# Nanobody mutations at the MutT interface

The target was MutT, a NUDIX-family 8-oxo-dGTP pyrophosphatase from Microbacterium.

Target sequence: MKAAQLRESAYVIAFTADGSHVLLAPRDDGAGLEIPGGGRDARESIRDAALRETFEETGVTIAGELRKLLVHLDWFFDESDGRMYVSKQHFFIASLPPRTPVSDQSLLTETSSAGDHLNPNDADVIALAFQKRL

Starting nanobody, numbered sequentially: QVQLVESGGGLVQAGGSLRLSCAASGSISNVIAEGWYRQAPGKQRELVATINSYGNTMYADSVKGRFTISRDNAKNTVYLQMNSLKPEDTAVYYCRHRIRGIFGSVNYWGQGTQVTVSS

Predicted starting complex, target first:
């Protein structure tokens, strides 16, 4: 029996200071938007991954506090290598100061309608993050 | 299939300059970001500079104002201009390309090029 392999990823939910907008990124499949983030390089900390992933996808540099929101765990089996994987997703909250540079202003999505662009799980996480943003 | 080849490393005196190049061979599409990392002996690999598909750049604090990342799309090459080099910059420098995929992003790494800065 093979031990399960850990895969870690980091995500940042960043709101404008007044909470009116949330920063999203284009989905990898082109079918909408998602919370910025992605897989951790084995050689970087989870916090550094969160910062790098957010910058690379949106152009935003998170300068302030990066607060932990939650960790989501899931399991899956990959038949290609016969291994079980644990998916460990780290979610963080951040605040964007006024006039924070963004690669594309359309990535700042109205918080009240952000769920219209997201899968249900991401929408639920954003709603929780909004409650805890202060 | 992507192969990344770094060049431009070497030995240089403190205060000197080097220009690293990373040429990508093969077909590249859906690039999210390209960057440079470095690893000194006994230390973790660290981000030095990254440039996203929009052209925005981010640098490690230790190199800000001294290093510049740029991209030449016609040559499919990313560069790291390193000025005012210090002995602390001595490391193996790795090129990295982050590519958008259906199941999330994938990183491709070069094999590295040595930079040695003598005092």
């Amino acid at each position: 029996m093979k031990a399960a392999q850990l895969r870690e990823s980091a995500y940042v939910i960043a709101f404008t200071a007044d909470g009116s907008h949330v920063l999203l990124a284009p989905r990898d499949d082109g079918a909408g938007l998602e919370i910025p983030g992605g897989g951790r390089d084995a050689r970087e900390s989870i916090r550094d991954a969160a910062l790098r992933e957010t910058f690379e996808e949106t152009g935003v540099t998170i300068a302030g506090e990066l607060r932990k929101l939650l960790v989501h765990l899931d399991w899956f089996f990959d038949e290609s290598d016969g291994r079980m994987y644990v998916s460990k997703q780290h979610f963080f909250i951040a605040s964007l100061p006024p006039r924070t540079p963004v690669s594309d202003q359309s990535l700042l999505t109205e918080t009240s309608s952000a769920g219209d662009h997201l899968n249900p799980n991401d929408a639920d996480v954003i709603a929780l993050a909004f409650q805890k943003r202060l | 299939q992507v192969q990344l080849v770094e060049s431009g490393g070497g030995l240089v005196q403190a205060g000197g300059s080097l220009r690293l190049s990373c040429a990508a061979s093969g077909s590249i599409s859906n690039v999210i970001a390209e960057g440079w990392y470095r690893q000194a002996p006994g230390k973790q690999r660290e981000l030095v500079a990254t440039i996203n598909s929009y052209g925005n750049t981010m640098y490690a604090d230790s190199v800000k104002g001294r290093f510049t990342i740029s991209r030449d799309n016609a040559k499919n090459t990313v560069y790291l201009q390193m000025n005012s080099l210090k002995p602390e910059d001595t490391a193996v420098y790795y090129c990295r390309h982050r590519i958008r995929g259906i199941f999330g992003s994938v990183n491709y790494w070069g094999q590295g090029t040595q930079v040695t800065v003598s005092s």

All structures and binding outcomes here were computed, not measured.

## CDR2 and the CDR3 arginines

Trial 1 changed Y to L at position 54, and modeling suggested looser binding than the starting parent's. The binder's Y54 had rested against target S103 and D104. The variant had no reliable pose, but leucine probably offered too little surface to replace the ring.

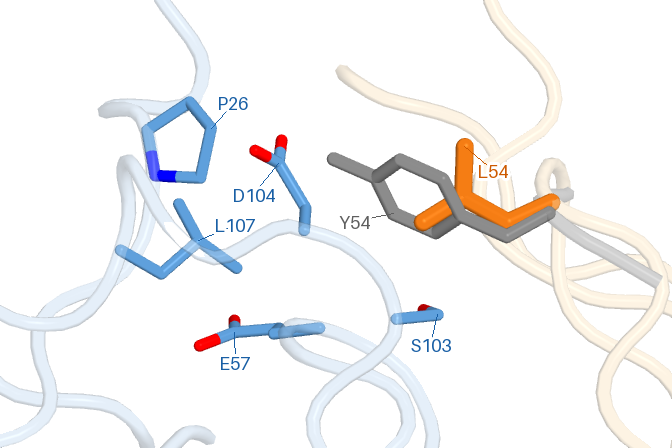
Y to L at position 54 near target P26, E57, S103, D104 and L107, with the old side chain gray, the new one orange and target residues blue. Here and below, any dashes link polar atoms that lie close in one sampled model; the text follows the consensus of the predictions, so the two can differ.

Trial 2 altered the binder by N to D at position 56 and R to W at position 98, loosening its predicted grip. Binder N56 had hydrogen-bonded to target S103, while R98 formed salt bridges with target E53, E56 and E57. No dependable pose emerged. Both mutations made the binder more negative against an acidic surface, so either could have hurt.

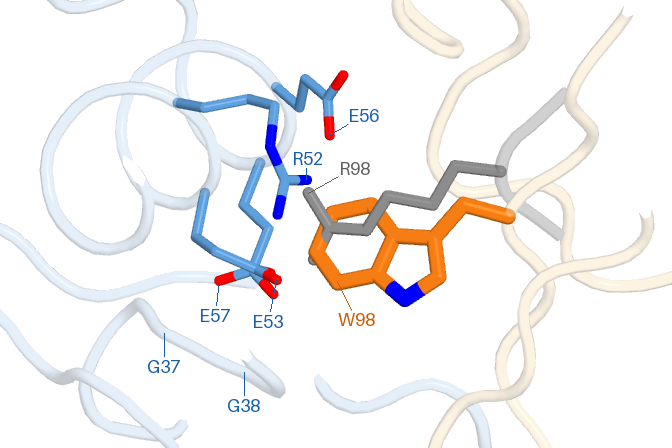
R to W at position 98, with target R52, E53, E56 and E57.

With R to K at position 96 in trial 3, the binder was predicted to grip about as well as the parent, which was retained. Lysine traded arginine's salt bridge with target E56 for one with target D41 and stayed near the like-charged target R52. One ion pair apparently substituted for another.

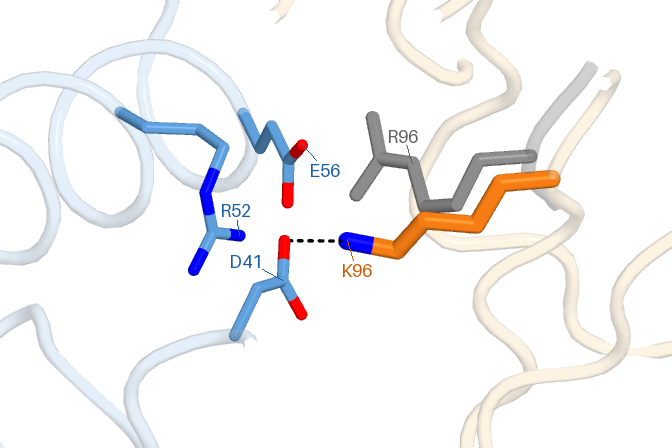
R to K at position 96, with target D41, R52 and E56.

Trial 4 combined N to Y at position 52 with R to K at position 98, and predicted binding was badly impaired. Binder N52 had hydrogen-bonded to the backbone of target F55. The variant could not be placed confidently. Tyrosine may have crowded that spot, or lysine may have failed to span three glutamates as arginine's broad guanidinium group had.

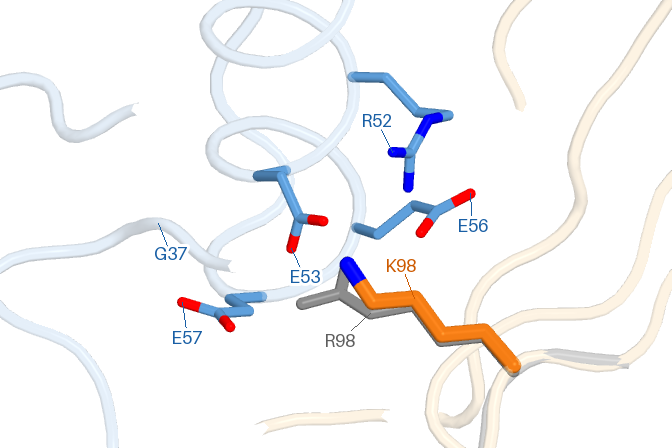
R to K at position 98, overlaid on the parent's pose, with target R52, E53, E56 and E57.

## CDR2 and the loops around target D28 and S103

In trial 5, the modeled complex suggested that T to A at position 57 plus R to G at position 100 tightened binding, and this became the parent. Binder residue 57 only grazed target F55 before and after, while glycine gave up a salt bridge with target D28. These contacts did not explain the gain, though they showed that the bridge was dispensable.

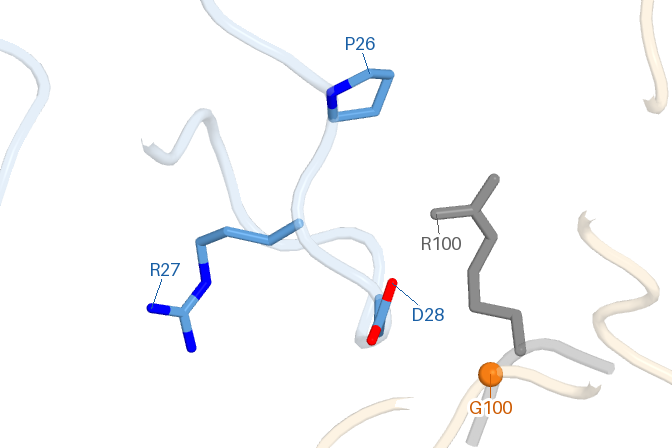
R to G at position 100, with target P26, R27 and D28.

Trial 6 introduced N to R at position 52 and R to K at position 98, sharply loosening the predicted grip. In this parent, binder N52 hydrogen-bonded to both target S103 and the F55 backbone. With no trustworthy pose, and lysine again accompanied by a larger residue at 52, the two effects could not be separated.

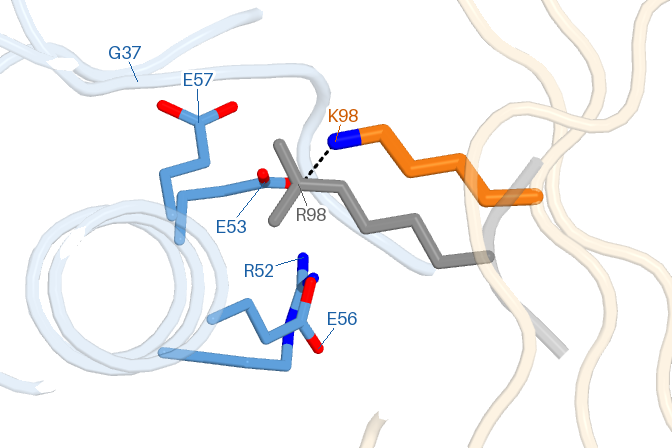
R to K at position 98, with target G37, R52, E53, E56 and E57.

With Y to W at position 54 in trial 7, the binder gripped better in the model, and the mutation was carried forward. Tryptophan kept tyrosine's packing on target S103 and D104 and also reached target P26, E57 and L107. Given the leucine result, this site seemed to reward a broad aromatic face.

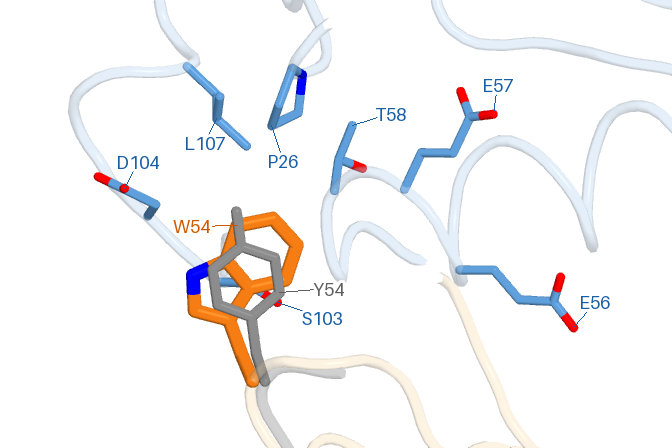
Y to W at position 54, with target P26, E57, S103, D104 and L107.

Trial 8 paired W to Y at position 54 with R to S at position 98, and predicted binding was severely impaired. No credible pose was found. The reversion undid the previous gain, but tyrosine had been workable before, so short, neutral serine probably added to the damage by removing the salt bridges to target E53, E56 and E57.

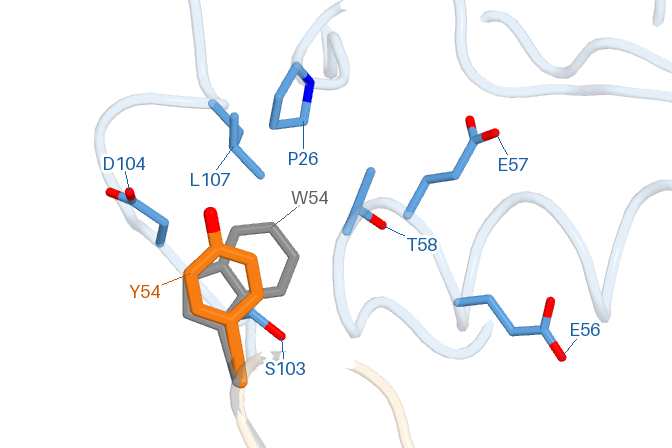
W to Y at position 54, overlaid on the parent's pose, with target P26, E57, S103, D104 and L107.

Modeling of trial 9, T to M at position 50 with G to Q at position 100, suggested much looser binding. Binder T50 had hydrogen-bonded to target E56, while G100 merely brushed target D28. The variant's pose was unresolved. Methionine lacks threonine's hydroxyl, a plausible cause, though glutamine might also have changed the shape of CDR3.

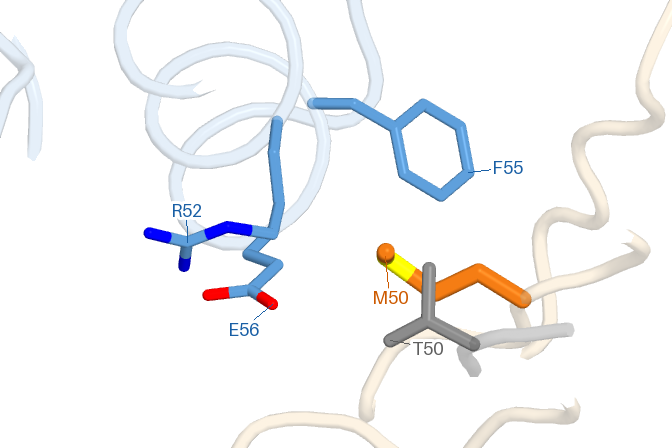
T to M at position 50, with target R52, F55 and E56.

## The target helix from R52 to E57

Trial 10 altered the binder by M to W at position 58 and N to Y at position 107, tightening its predicted grip and making it the parent. Binder M58 had packed on target R52 and F55, whereas tryptophan contacted only F55. Binder N107 had hardly reached target D41, but tyrosine lay against target R52 and hydrogen-bonded to R52 and E53. Binder R98 meanwhile swapped its E53 salt bridge for packing. Tyrosine's new bonds offered a likely explanation, but neither mutation was tested alone.

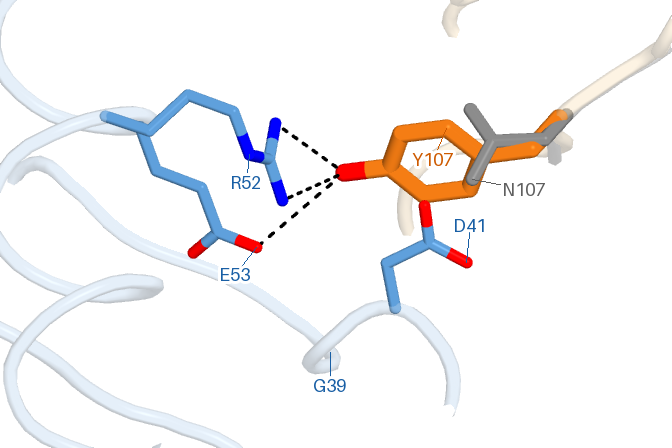
N to Y at position 107, with target G39, D41, R52 and E53.

With I to M at position 32 in trial 11, the binder was predicted to grip far worse. Isoleucine had packed on target E56, while methionine only skimmed E56 and D28, and binder R98 lost its packing on target E53. The branched, more rigid side chain may have supported both the helix contact and the nearby arginine.

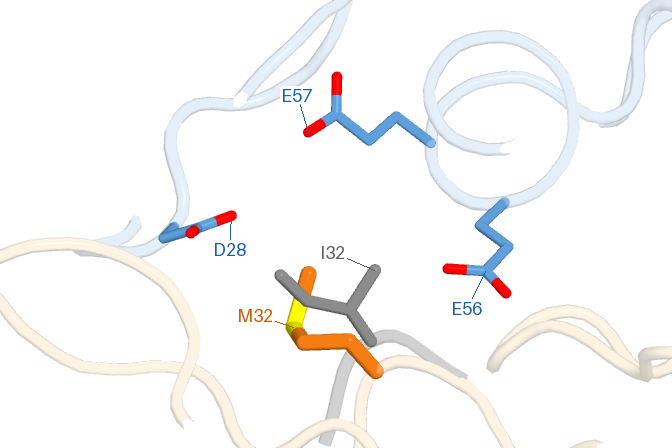
I to M at position 32, with target D28, E56 and E57.

For trial 12, T to H at position 50 with W to L at position 54, predicted binding was heavily impaired, with no convincing pose. Leucine had already fared poorly in place of an aromatic ring. Histidine may also have been too bulky where binder T50 packed on target F55 and hydrogen-bonded to target E56.

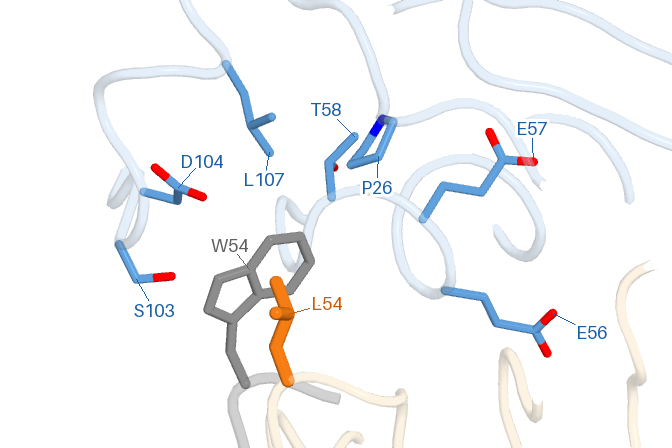
W to L at position 54, with target P26, E57, S103, D104 and L107.

In trial 13, the modeled complex suggested that R to L at position 96 and Y to V at position 107 greatly loosened binding. Leucine lost the salt bridge to target E56 and found no stable partner. Valine lost the hydrogen bonds to target R52 and E53 and scarcely met D41. Binder R98 picked up a salt bridge to target D41, while T50 lost its bond to target E56, hinting that the whole interface had shifted.

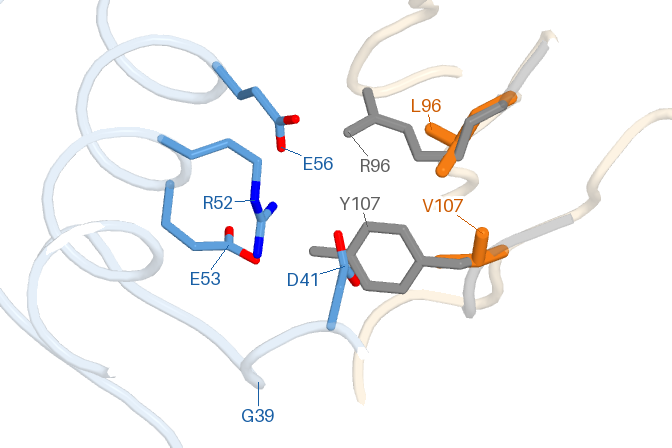
Y to V at position 107 and R to L at position 96, with target D41, R52, E53 and E56.

Trial 14 changed A to I at position 33, and the predicted grip loosened drastically. Binder A33 had sat directly against target E56. The variant lacked a reliable pose, but there was probably little room for more than a methyl group.

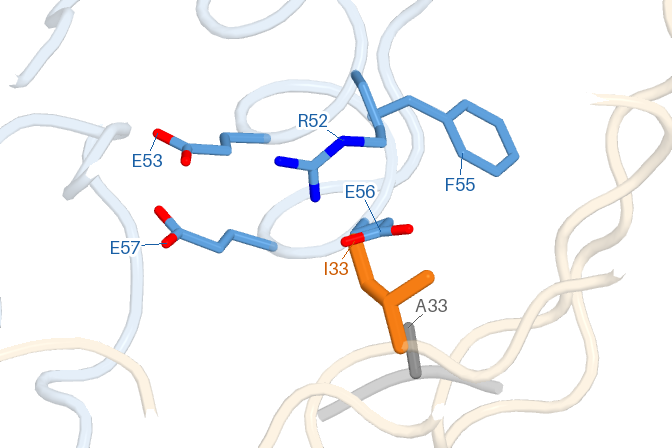
A to I at position 33, overlaid on the parent's pose, with target R52, F55, E56 and E57.

With R to Y at position 98 in trial 15, the binder gripped far worse in the model and could not be confidently positioned. Here the arginine was replaced alone. Neutral tyrosine could not reproduce its salt bridges to target E56 and E57, which evidently outweighed any repulsion from target R52.

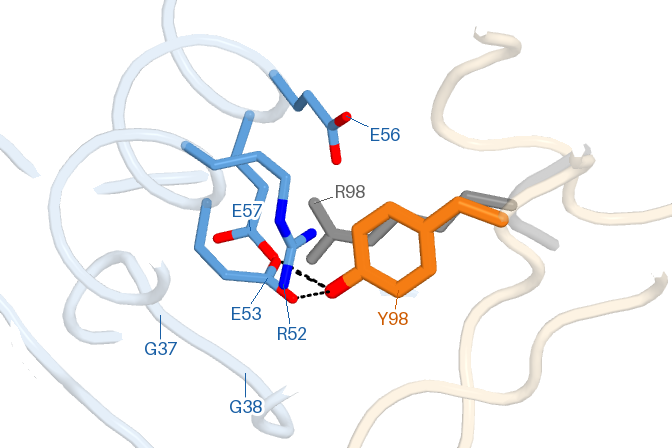
R to Y at position 98, with target R52, E53, E56 and E57.

Trial 16 combined S to A at position 105 with Y to L at position 107, and predicted binding was impaired. Alanine gained a backbone hydrogen bond to target D28, which serine had only grazed. Leucine packed on target D41 but lost tyrosine's bonds to R52 and E53. New salt bridges from binder R96 to target D41 and from R98 to target E53 apparently did not compensate, and binder I32 also lost its packing on target E56.

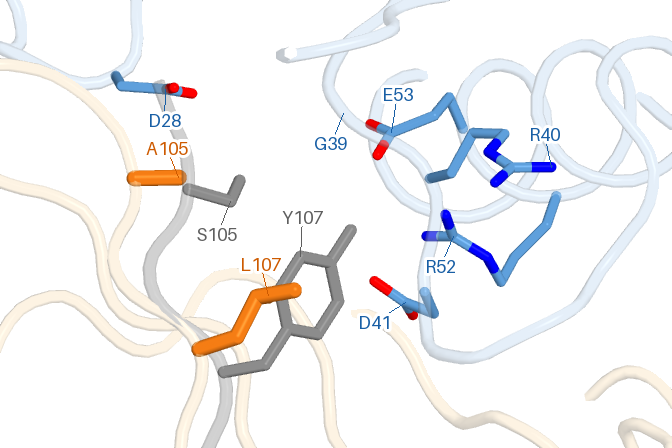
Y to L at position 107 and S to A at position 105, with target D28, D41, R52 and E53.

## The whole interface

The best design came from trial 10 and differed from the start by W54, A57, W58, G100 and Y107. It was predicted to bind far better than the starting nanobody, with a moderately confident interface.

Final sequence: QVQLVESGGGLVQAGGSLRLSCAASGSISNVIAEGWYRQAPGKQRELVATINSWGNAWYADSVKGRFTISRDNAKNTVYLQMNSLKPEDTAVYYCRHRIGGIFGSVYYWGQGTQVTVSS

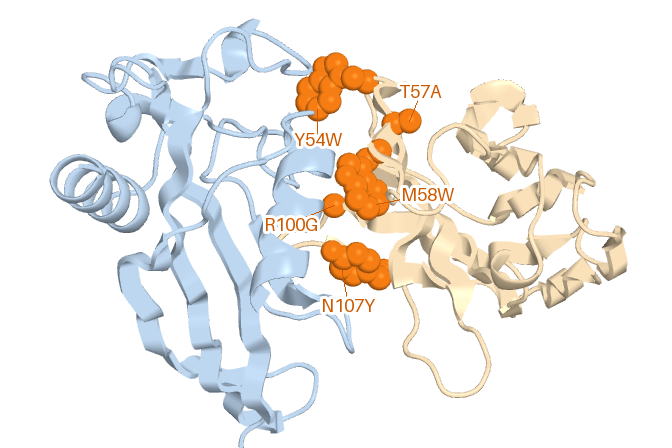
The final complex, with the target pale blue, the binder pale orange and the side chains that differ from the start as orange spheres.

The predictions favored a binder built around the target's acidic helix, especially E56. That meant arginine at binder position 98 to pair with target E56 and E57, and a positive residue at 96, where lysine did about as well as arginine. They also favored close packing on target E56 from branched I32 and small A33. The compact hydrogen bonders T50 and N52 looked worth keeping, although they were only replaced alongside other mutations.

Around that core, the models favored aromatics. The clearest case was binder W54 against target P26, E57, S103, D104 and L107. Binder Y107 on target R52 and E53, and W58 on target F55, were supported as a pair. The predictions argued against replacing R98, adding bulk at 33, 50 or 52, putting methionine at 32, or exchanging the rings at 54 and 107 for aliphatic side chains.